# Minibinder variants against orotate phosphoribosyltransferase

The target is orotate phosphoribosyltransferase from Rhodopseudomonas palustris.

Target sequence: MSKSASRARLADIIRTRSFGRGEITLASGRKSDFYFNLKPTMLDPEGAALLAELTYETLRDEKVDYVGGLEMGAVPLAGAIAQLSWLKNHPISAFFVRKKPKEHGARLSVEGLAKGESLAGKRCVIVEDVTTTGGSAIKAVEAVKESGAEIVLVLTMVDREEGATEAFAAAGLPFRSLYKASEFLNT

Starting binder sequence: MSKKQLKKDKKSLFKKADKLGKIYSKLSPLAKKNVKKFIKYLKEFAKTTTVDVKTFLEEFSEEFLMINDDYDENFYDYVMALIAAV

Predicted structure:
């Protein structure tokens, strides 16, 4: 299947399983008349395969050692990418960033690494299922950088077009998306 | 979903939020503060939602925890317990 055909098919799966219309007020107070929940697509066999394929093709030429991101949305993505990378003989390992409650305040930590394994000096990509303002992905980037990693790209499956491009530009982080929310609103 | 059913589901959500909130608010001052704030905005923002209450609660909660990082495990457990109850 061509990259264009795979992208078109995955968009149909997202539209069916992950996109909805209806009024919702987010915790920030921002109102929206649509929503995305990508988990049903990420956990659908065809959806998982197409997400991994399109994401891997984006990453394969970037000398990427690790892929990961903030739980829960990044976890299925990172796992599927790692599996495909092995089958392609171009290994990319996975991790995730856990939001751990603390006695006072929350903390982000890198998880999924074996004893003695480290992201120090590694080239990492941060993935996200749905990006709004970019704030959560930026926090995940900061946590991963504290491990000594280089962040080569932030890659989202769906960009809601709610300020993330500007936020990543201001942070000096390369940012790409597979889809923009406007692609689903006009069809 | 009918408007009648959505209204009923919202009332059920608020009762569960209040009931669990009483339990978890006793566990720490930080939990008490965050439970109070969470319920206030949950009820306010639910009034205008037209999506099902589970979708609303999950989206609201995820963003609330992301934009508010001044909470402890007691508040985190409250949010998870409420999501599980709905």
């Amino acid at each position: 299947m061509s990259k264009s055909a795979s992208r078109a098919r995955l968009a149909d799966i997202i539209r069916t399983r992950s996109f909805g219309r209806g009024e919702i007020t987010l915790a920030s107070g921002r109102k929206s008349d649509f929503y995305f929940n990508l988990k049903p697509t990420m956990l659908d066999p065809e959806g998982a395969a197409l997400l991994a394929e399109l994401t891997y093709e984006t990453l394969r030429d970037e000398k990427v050692d690790y892929v990961g991101g903030l739980e829960m949305g990044a976890v299925p993505l990172a796992g599927a990418i790692a599996q495909l990378s092995w089958l392609k003989n171009h290994p990319i390992s996975a991790f995730f960033v856990r939001k751990k409650p603390k006695e006072h305040g929350a903390r982000l930590s890198v998880e999924g690494l074996a004893k003695g394994e480290s992201l120090a000096g590694k080239r990492c990509v941060i993935v996200e299922d749905v990006t709004t303002t970019g704030g959560s992905a930026i926090k995940a980037v900061e946590a991963v950088k504290e491990s000594g990693a280089e962040i080569v790209l932030v890659l989202t499956m769906v960009d809601r077009e709610e300020g993330a491009t500007e936020a990543f530009a201001a942070a000096g982080l390369p940012f790409r998306s597979l889809y923009k929310a406007s692609e689903f609103l006009n069809t | 979903m009918s408007k009648k059913q959505l209204k009923k589901d919202k009332k059920s959500l608020f009762k569960k939020a209040d009931k669990l909130g009483k339990i978890y608010s006793k566990l720490s001052p930080l939990a008490k503060k965050n439970v109070k704030k969470f319920i206030k905005y949950l009820k306010e923002f639910a009034k205008t939602t037209t999506v099902d209450v589970k979708t609303f609660l999950e989206e609201f909660s995820e963003e609330f925890l992301m934009i508010n990082d001044d909470y402890d495990e007691n508040f985190y457990d409250y949010v998870m317990a409420l999501i599980a109850a709905v």

Every structure and binding outcome here comes from a prediction, not a measurement.

1. L65E/I67N alters helix 3 of the starting design, the first baseline. Binder L65 makes a backbone hydrogen bond to target K99, and binder I67 rests against target A27 and S28. Predicted affinity decreases sharply, and the model finds no reliable bound arrangement. Replacing two hydrophobic side chains with polar ones probably costs packing, though neither substitution can be blamed alone.

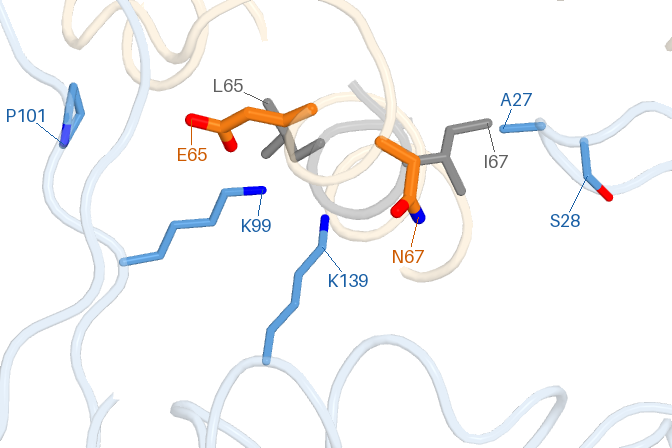
L65E/I67N overlaid on the baseline pose near target A27, S28 and K99, with old side chains gray, new ones orange and target residues blue. Dashes in these pictures mark polar contacts in a single prediction; the text follows the consensus of the predictions, so the two can differ.

2. Y71E/Y76L replaces two binder tyrosines that touch target P101. Y71, in a loop, also contacts target A106 and hydrogen-bonds to target K99, while Y76 lies in helix 4. The pair is strongly disfavored by the calculation, and its placement on the target is uncertain. Lost aromatic packing against the proline or the added negative charge could be responsible.

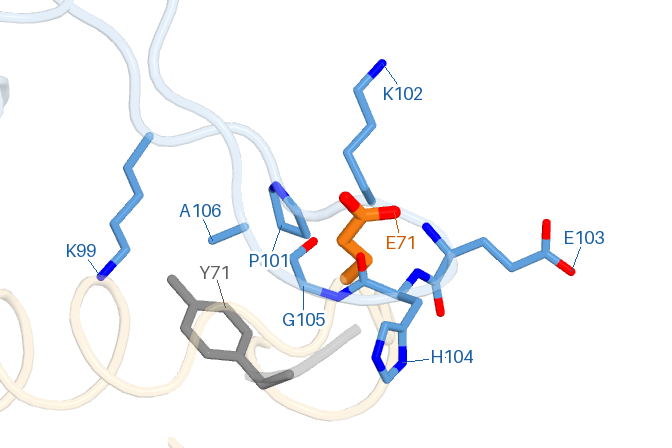
Y71E overlaid on the baseline pose near target K99, P101 and A106.

3. E59L replaces a helix 3 glutamate that lies against target I24. The variant comes out far ahead in the prediction and becomes the baseline. Leucine touches both I24 and Y35 of the target, a hydrophobic patch that likely suits it better than a carboxylate. Elsewhere, binder E62 gains a salt bridge to target K39, and binder E63 and M66 gain hydrogen bonds to target S28 and K99, respectively. Binder T48 loses its bond to target T25.

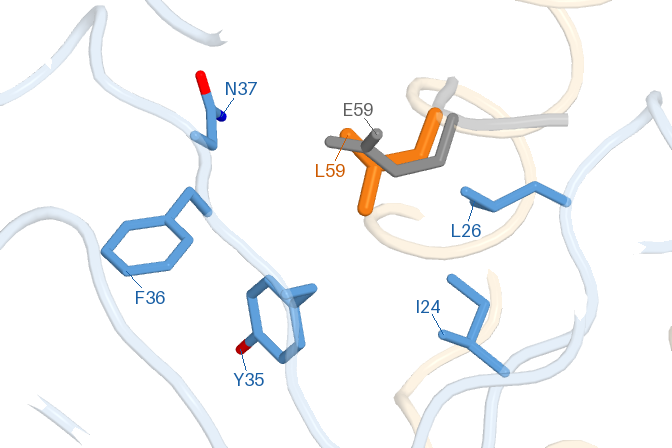
E59L beside target I24, Y35 and N37.

4. L59Y puts an aromatic ring in place of the leucine touching target I24 and Y35. Predicted affinity decreases steeply, so leucine stays. Tyrosine keeps those contacts, reaches target L26 and F36, and hydrogen-bonds to the F36 backbone. However, the salt bridge from binder E62 disappears, along with hydrogen bonds from binder T49 and M66. The larger ring may gain its contacts by unsettling the rest of the interface.

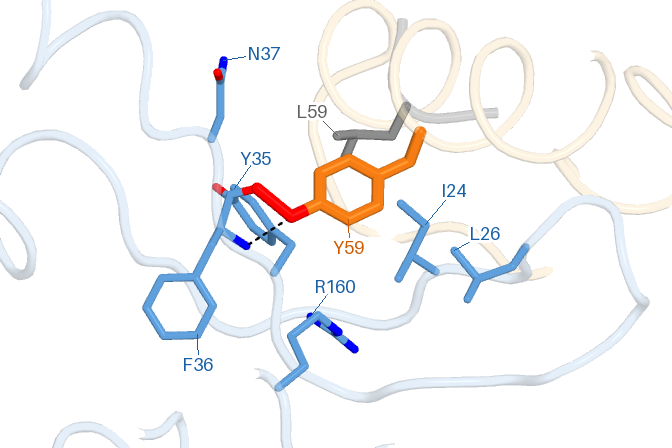
L59Y among target I24, L26, Y35 and F36.

5. E63M/Y71W changes helix 3 and the following loop. Binder E63 touches target L26 and A27 and hydrogen-bonds to the A27 and S28 backbone and the S28 side chain; binder Y71 now touches only target P101. The calculation strongly disfavors this variant and cannot place it with confidence. Methionine cannot reproduce the carboxylate's hydrogen bonds, a plausible cause, although the bulky tryptophan may contribute.

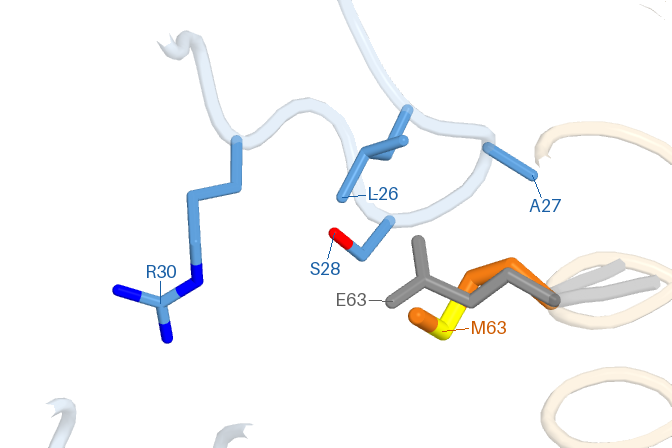
E63M near target L26, A27 and S28.

6. V51N replaces a binder loop valine that sits against target G22 and Y35. It comes out far behind in the prediction, with no dependable pose. The result suggests that this spot needs nonpolar packing, which the asparagine amide supplies poorly.

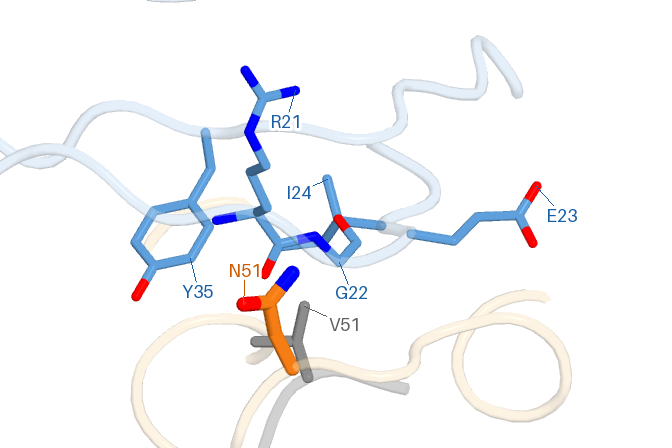
V51N near target G22, I24 and Y35.

7. E63D shortens the binder glutamate that engages target L26, A27 and S28, keeping its charge. Predicted affinity decreases. Aspartate still bonds to the target backbone at A27 and S28, but in this model it loses the L26 contact and the bond to the S28 side chain. The shorter reach probably makes a poorer fit.

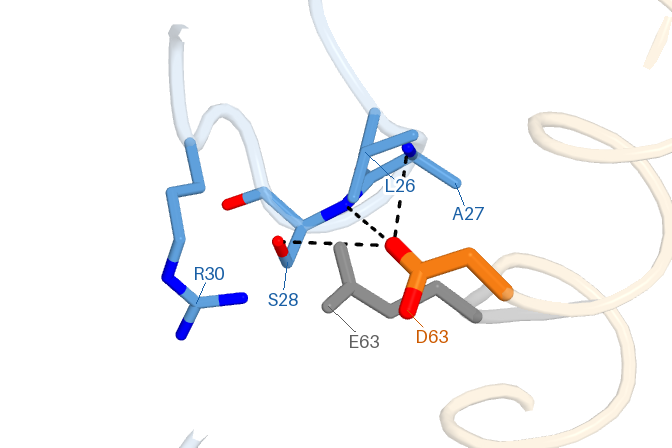
E63D beside target L26, A27 and S28.

8. Y71M replaces the binder loop tyrosine resting on target P101. Predicted affinity is essentially unchanged, and the baseline is kept. M71 trades that contact for a backbone-to-backbone hydrogen bond with target K102, while binder I67 loses touch with target S28. The aromatic ring appears dispensable in this baseline.

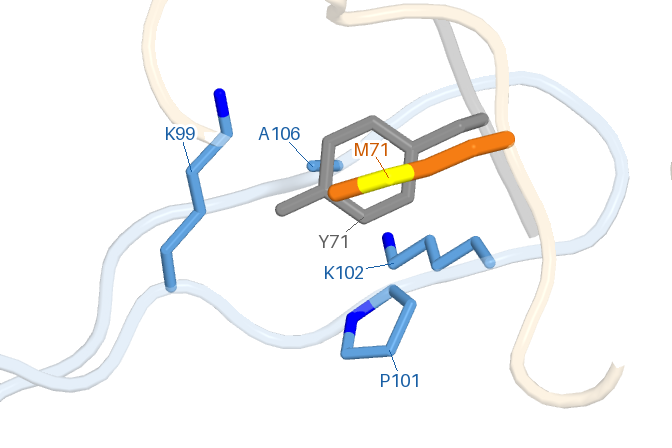
Y71M near target K99, P101 and K102.

9. L65V shortens the helix 3 residue whose backbone bonds to target K99. The variant comes out level in the prediction and is not carried forward. The bond survives, as expected for a main-chain interaction. Binder Y71 gains a contact with target K100, while binder D69 loses a salt bridge to target K99. Either aliphatic side chain seems adequate here.

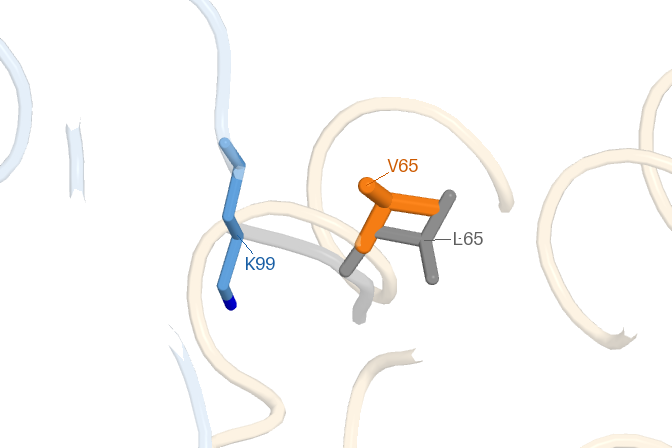
L65V beside target K99.

10. M66A/E73H alters helices 3 and 4. Binder M66 touches target L70 and S136 and bonds through its backbone to target K99; binder E73 touches target P101. The calculation shows no real preference, so the baseline stands. Alanine keeps only the backbone bond, and histidine still meets the proline. The methionine's packing seems to add little, unless the two substitutions offset each other.

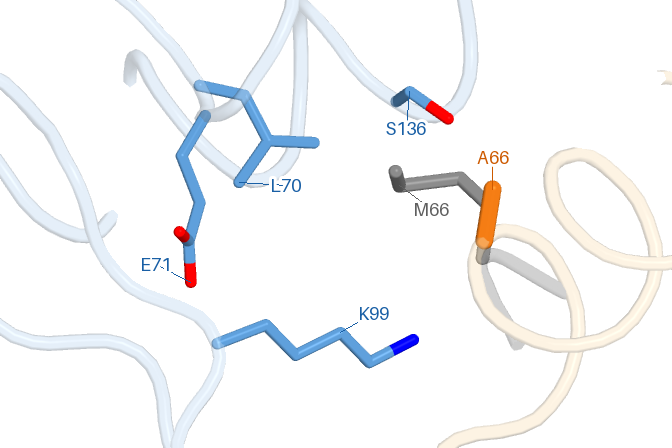
M66A near target L70, K99 and S136.

11. E73D shortens the helix 4 glutamate next to target P101. Predicted affinity holds steady, and the substitution is not kept. Aspartate makes the same contact, suggesting that side-chain length matters little here.

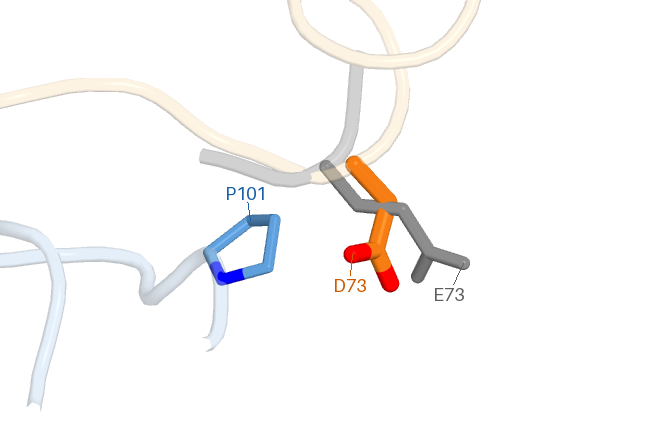
E73D beside target P101.

12. V51P/I67L changes the binder loop valine touching target G22 and Y35 and the helix 3 isoleucine touching target A27 and S28. The pair comes out behind in the prediction. Both new residues keep those partners, and binder L59 additionally reaches target N37, so the contacts do not explain the loss. Proline may constrain the loop, or leucine's different branching may fit less well.

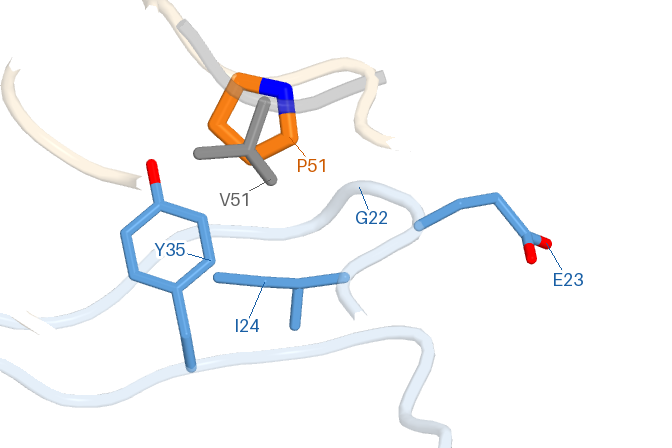
V51P near target G22, E23 and Y35.

13. T48R/T50H replaces two binder threonines. T48, in helix 2, only grazes target E23 and T25; T50, in the next loop, lies against target E23 and hydrogen-bonds to its backbone. The variant is heavily disfavored by the calculation. Arginine contacts target T25 and histidine bonds to the target E23 side chain, but the E23 backbone loses its bonds from the side chains of binder T49 and T50. Larger residues may disturb this close pairing, though their separate effects are unknown.

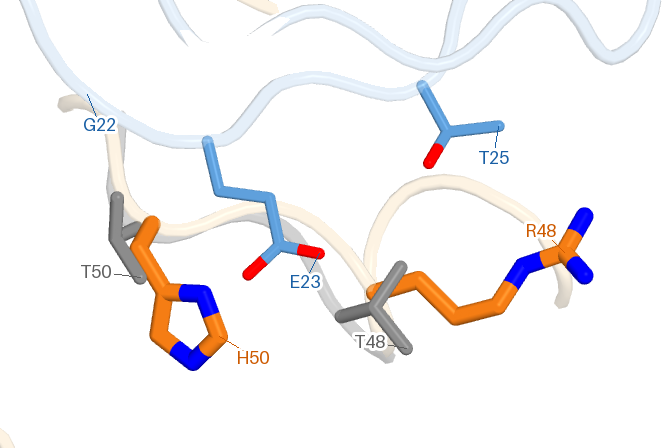
T48R/T50H beside target G22, E23 and T25.

14. E63D/E73D shortens both the binder glutamate engaging target L26, A27 and S28 and the one touching target P101. Predicted affinity decreases. Both aspartates keep the original contacts this time, although binder D69 loses its salt bridge to target K99. The single substitutions in variants 7 and 11 point to E63D as the cause. Aspartate may reach the same partners only with less favorable geometry.

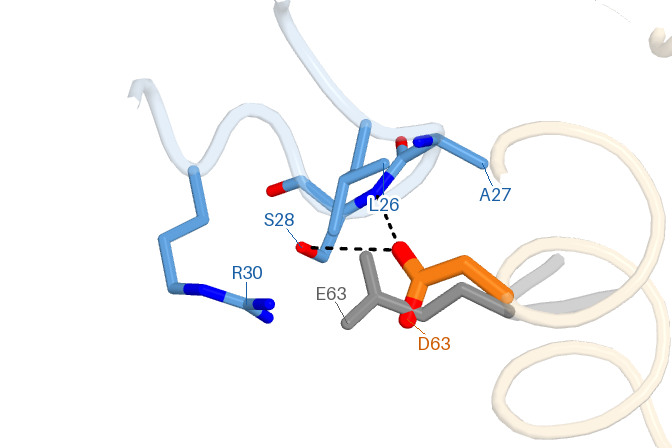
E63D in the double variant, near target L26, A27 and S28.

15. F60R replaces a helix 3 phenylalanine lying against target A27. The variant falls far behind in the prediction, and no trustworthy complex emerges. A charged side chain probably suits this nonpolar contact poorly, and losing the ring may also weaken the binder's own packing.

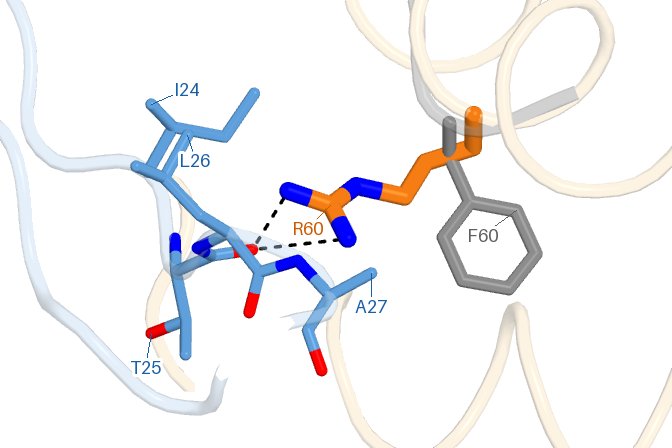
F60R near target I24, L26 and A27.

16. F45A/F56W changes two binder phenylalanines. F45, in helix 2, covers target T25, L26, A27 and G29, while F56, in helix 3, touches target I24. Predicted affinity increases, and this variant becomes the baseline. Alanine touches only target T25; tryptophan keeps the I24 contact and adds a hydrogen bond to the T25 backbone. Binder T48 and T49 also gain bonds to target T25, with T49 giving up its bond to target E23. The indole supplies a donor that phenylalanine lacks, and alanine may make room for it, but neither substitution is tested alone.

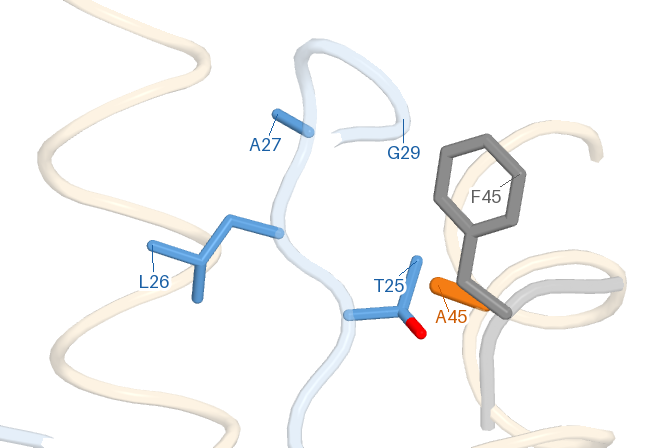
F45A beside target T25, L26, A27 and G29.

17. E63L puts a nonpolar side chain in place of the binder glutamate that hydrogen-bonds to target A27 and S28. The calculation disfavors it by a wide margin. Leucine lies against target L26, A27 and S28 but forms none of those bonds, suggesting that packing cannot replace the carboxylate's polar interactions.

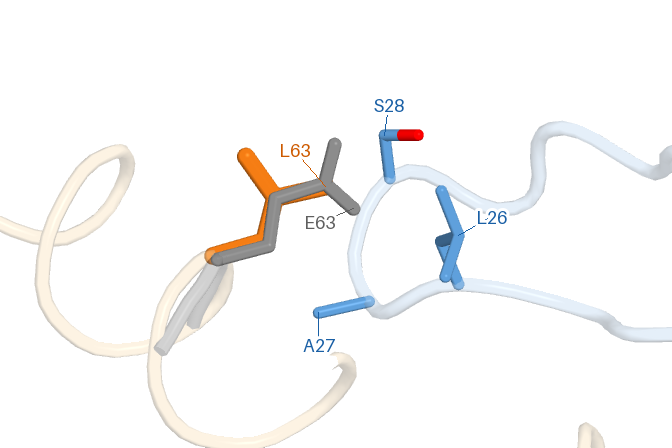
E63L beside target L26, A27 and S28.

18. L30Y changes a helix 2 leucine that has no consistent contact with the target. Predicted affinity stays about the same, and the baseline is retained. Tyrosine reaches target E103 and H104, and binder D69 regains its salt bridge to target K99. These contacts may be too peripheral to matter much.

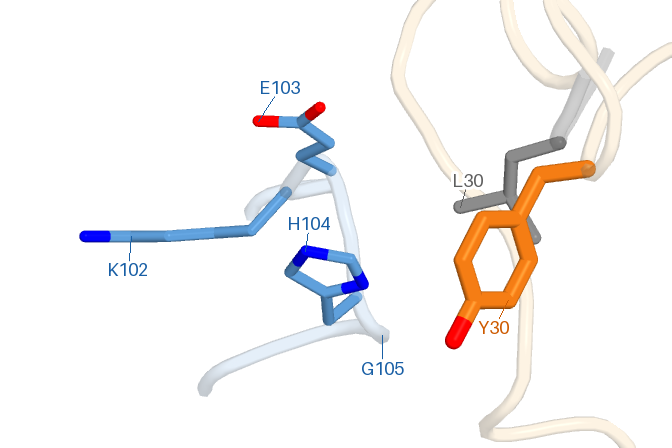
L30Y near target E103 and H104.

The best design overall is variant 16, which carries F45A/F56W/E59L. It comes out far ahead of the start in the prediction, with a confidently modelled interface.

Final binder sequence: MSKKQLKKDKKSLFKKADKLGKIYSKLSPLAKKNVKKFIKYLKEAAKTTTVDVKTWLELFSEEFLMINDDYDENFYDYVMALIAAV

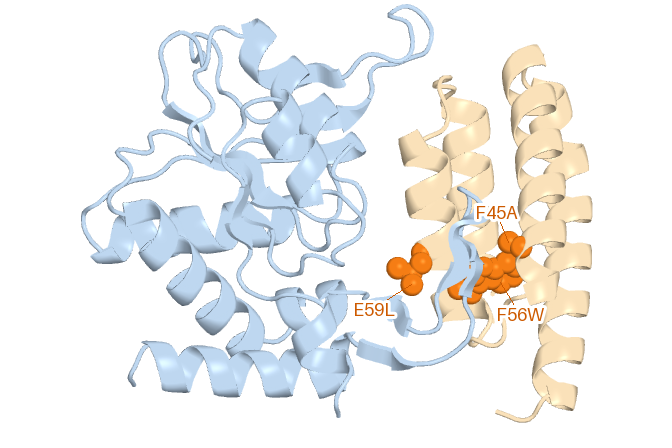
The final complex, with the target pale blue, the binder pale orange and the side chains of F45A/F56W/E59L as orange spheres.

The predictions favor a binder that fits closely along target G22 to S28 and covers target Y35. At the hydrophobic patch around target I24 and Y35, they prefer leucine at binder position 59 over both charged glutamate and bulkier tyrosine. Nonpolar V51 and F60 support this side of the binder, and asparagine at 51 or arginine at 60 is strongly disfavored. Alanine at 45 and tryptophan at 56 are favored as a pair.

The predictions also favor hydrogen bonds to the target's backbone. Binder position 63 does best with glutamate, which bonds to target A27 and S28; aspartate is worse and leucine much worse. Binder threonines 48 to 50 bond to target E23 and T25, and binder E62 pairs with target K39. Combinations to avoid include T48R/T50H, L65E/I67N, Y71E/Y76L and E63M/Y71W, and less severely V51P/I67L.

Binder positions 30, 65, 66, 71 and 73 each tolerate some change without predicted gain. Added contacts alone do not raise computed affinity: the predictions favor well-sized nonpolar side chains on the hydrophobic patch, with the neighboring hydrogen bonds to the target's backbone kept intact.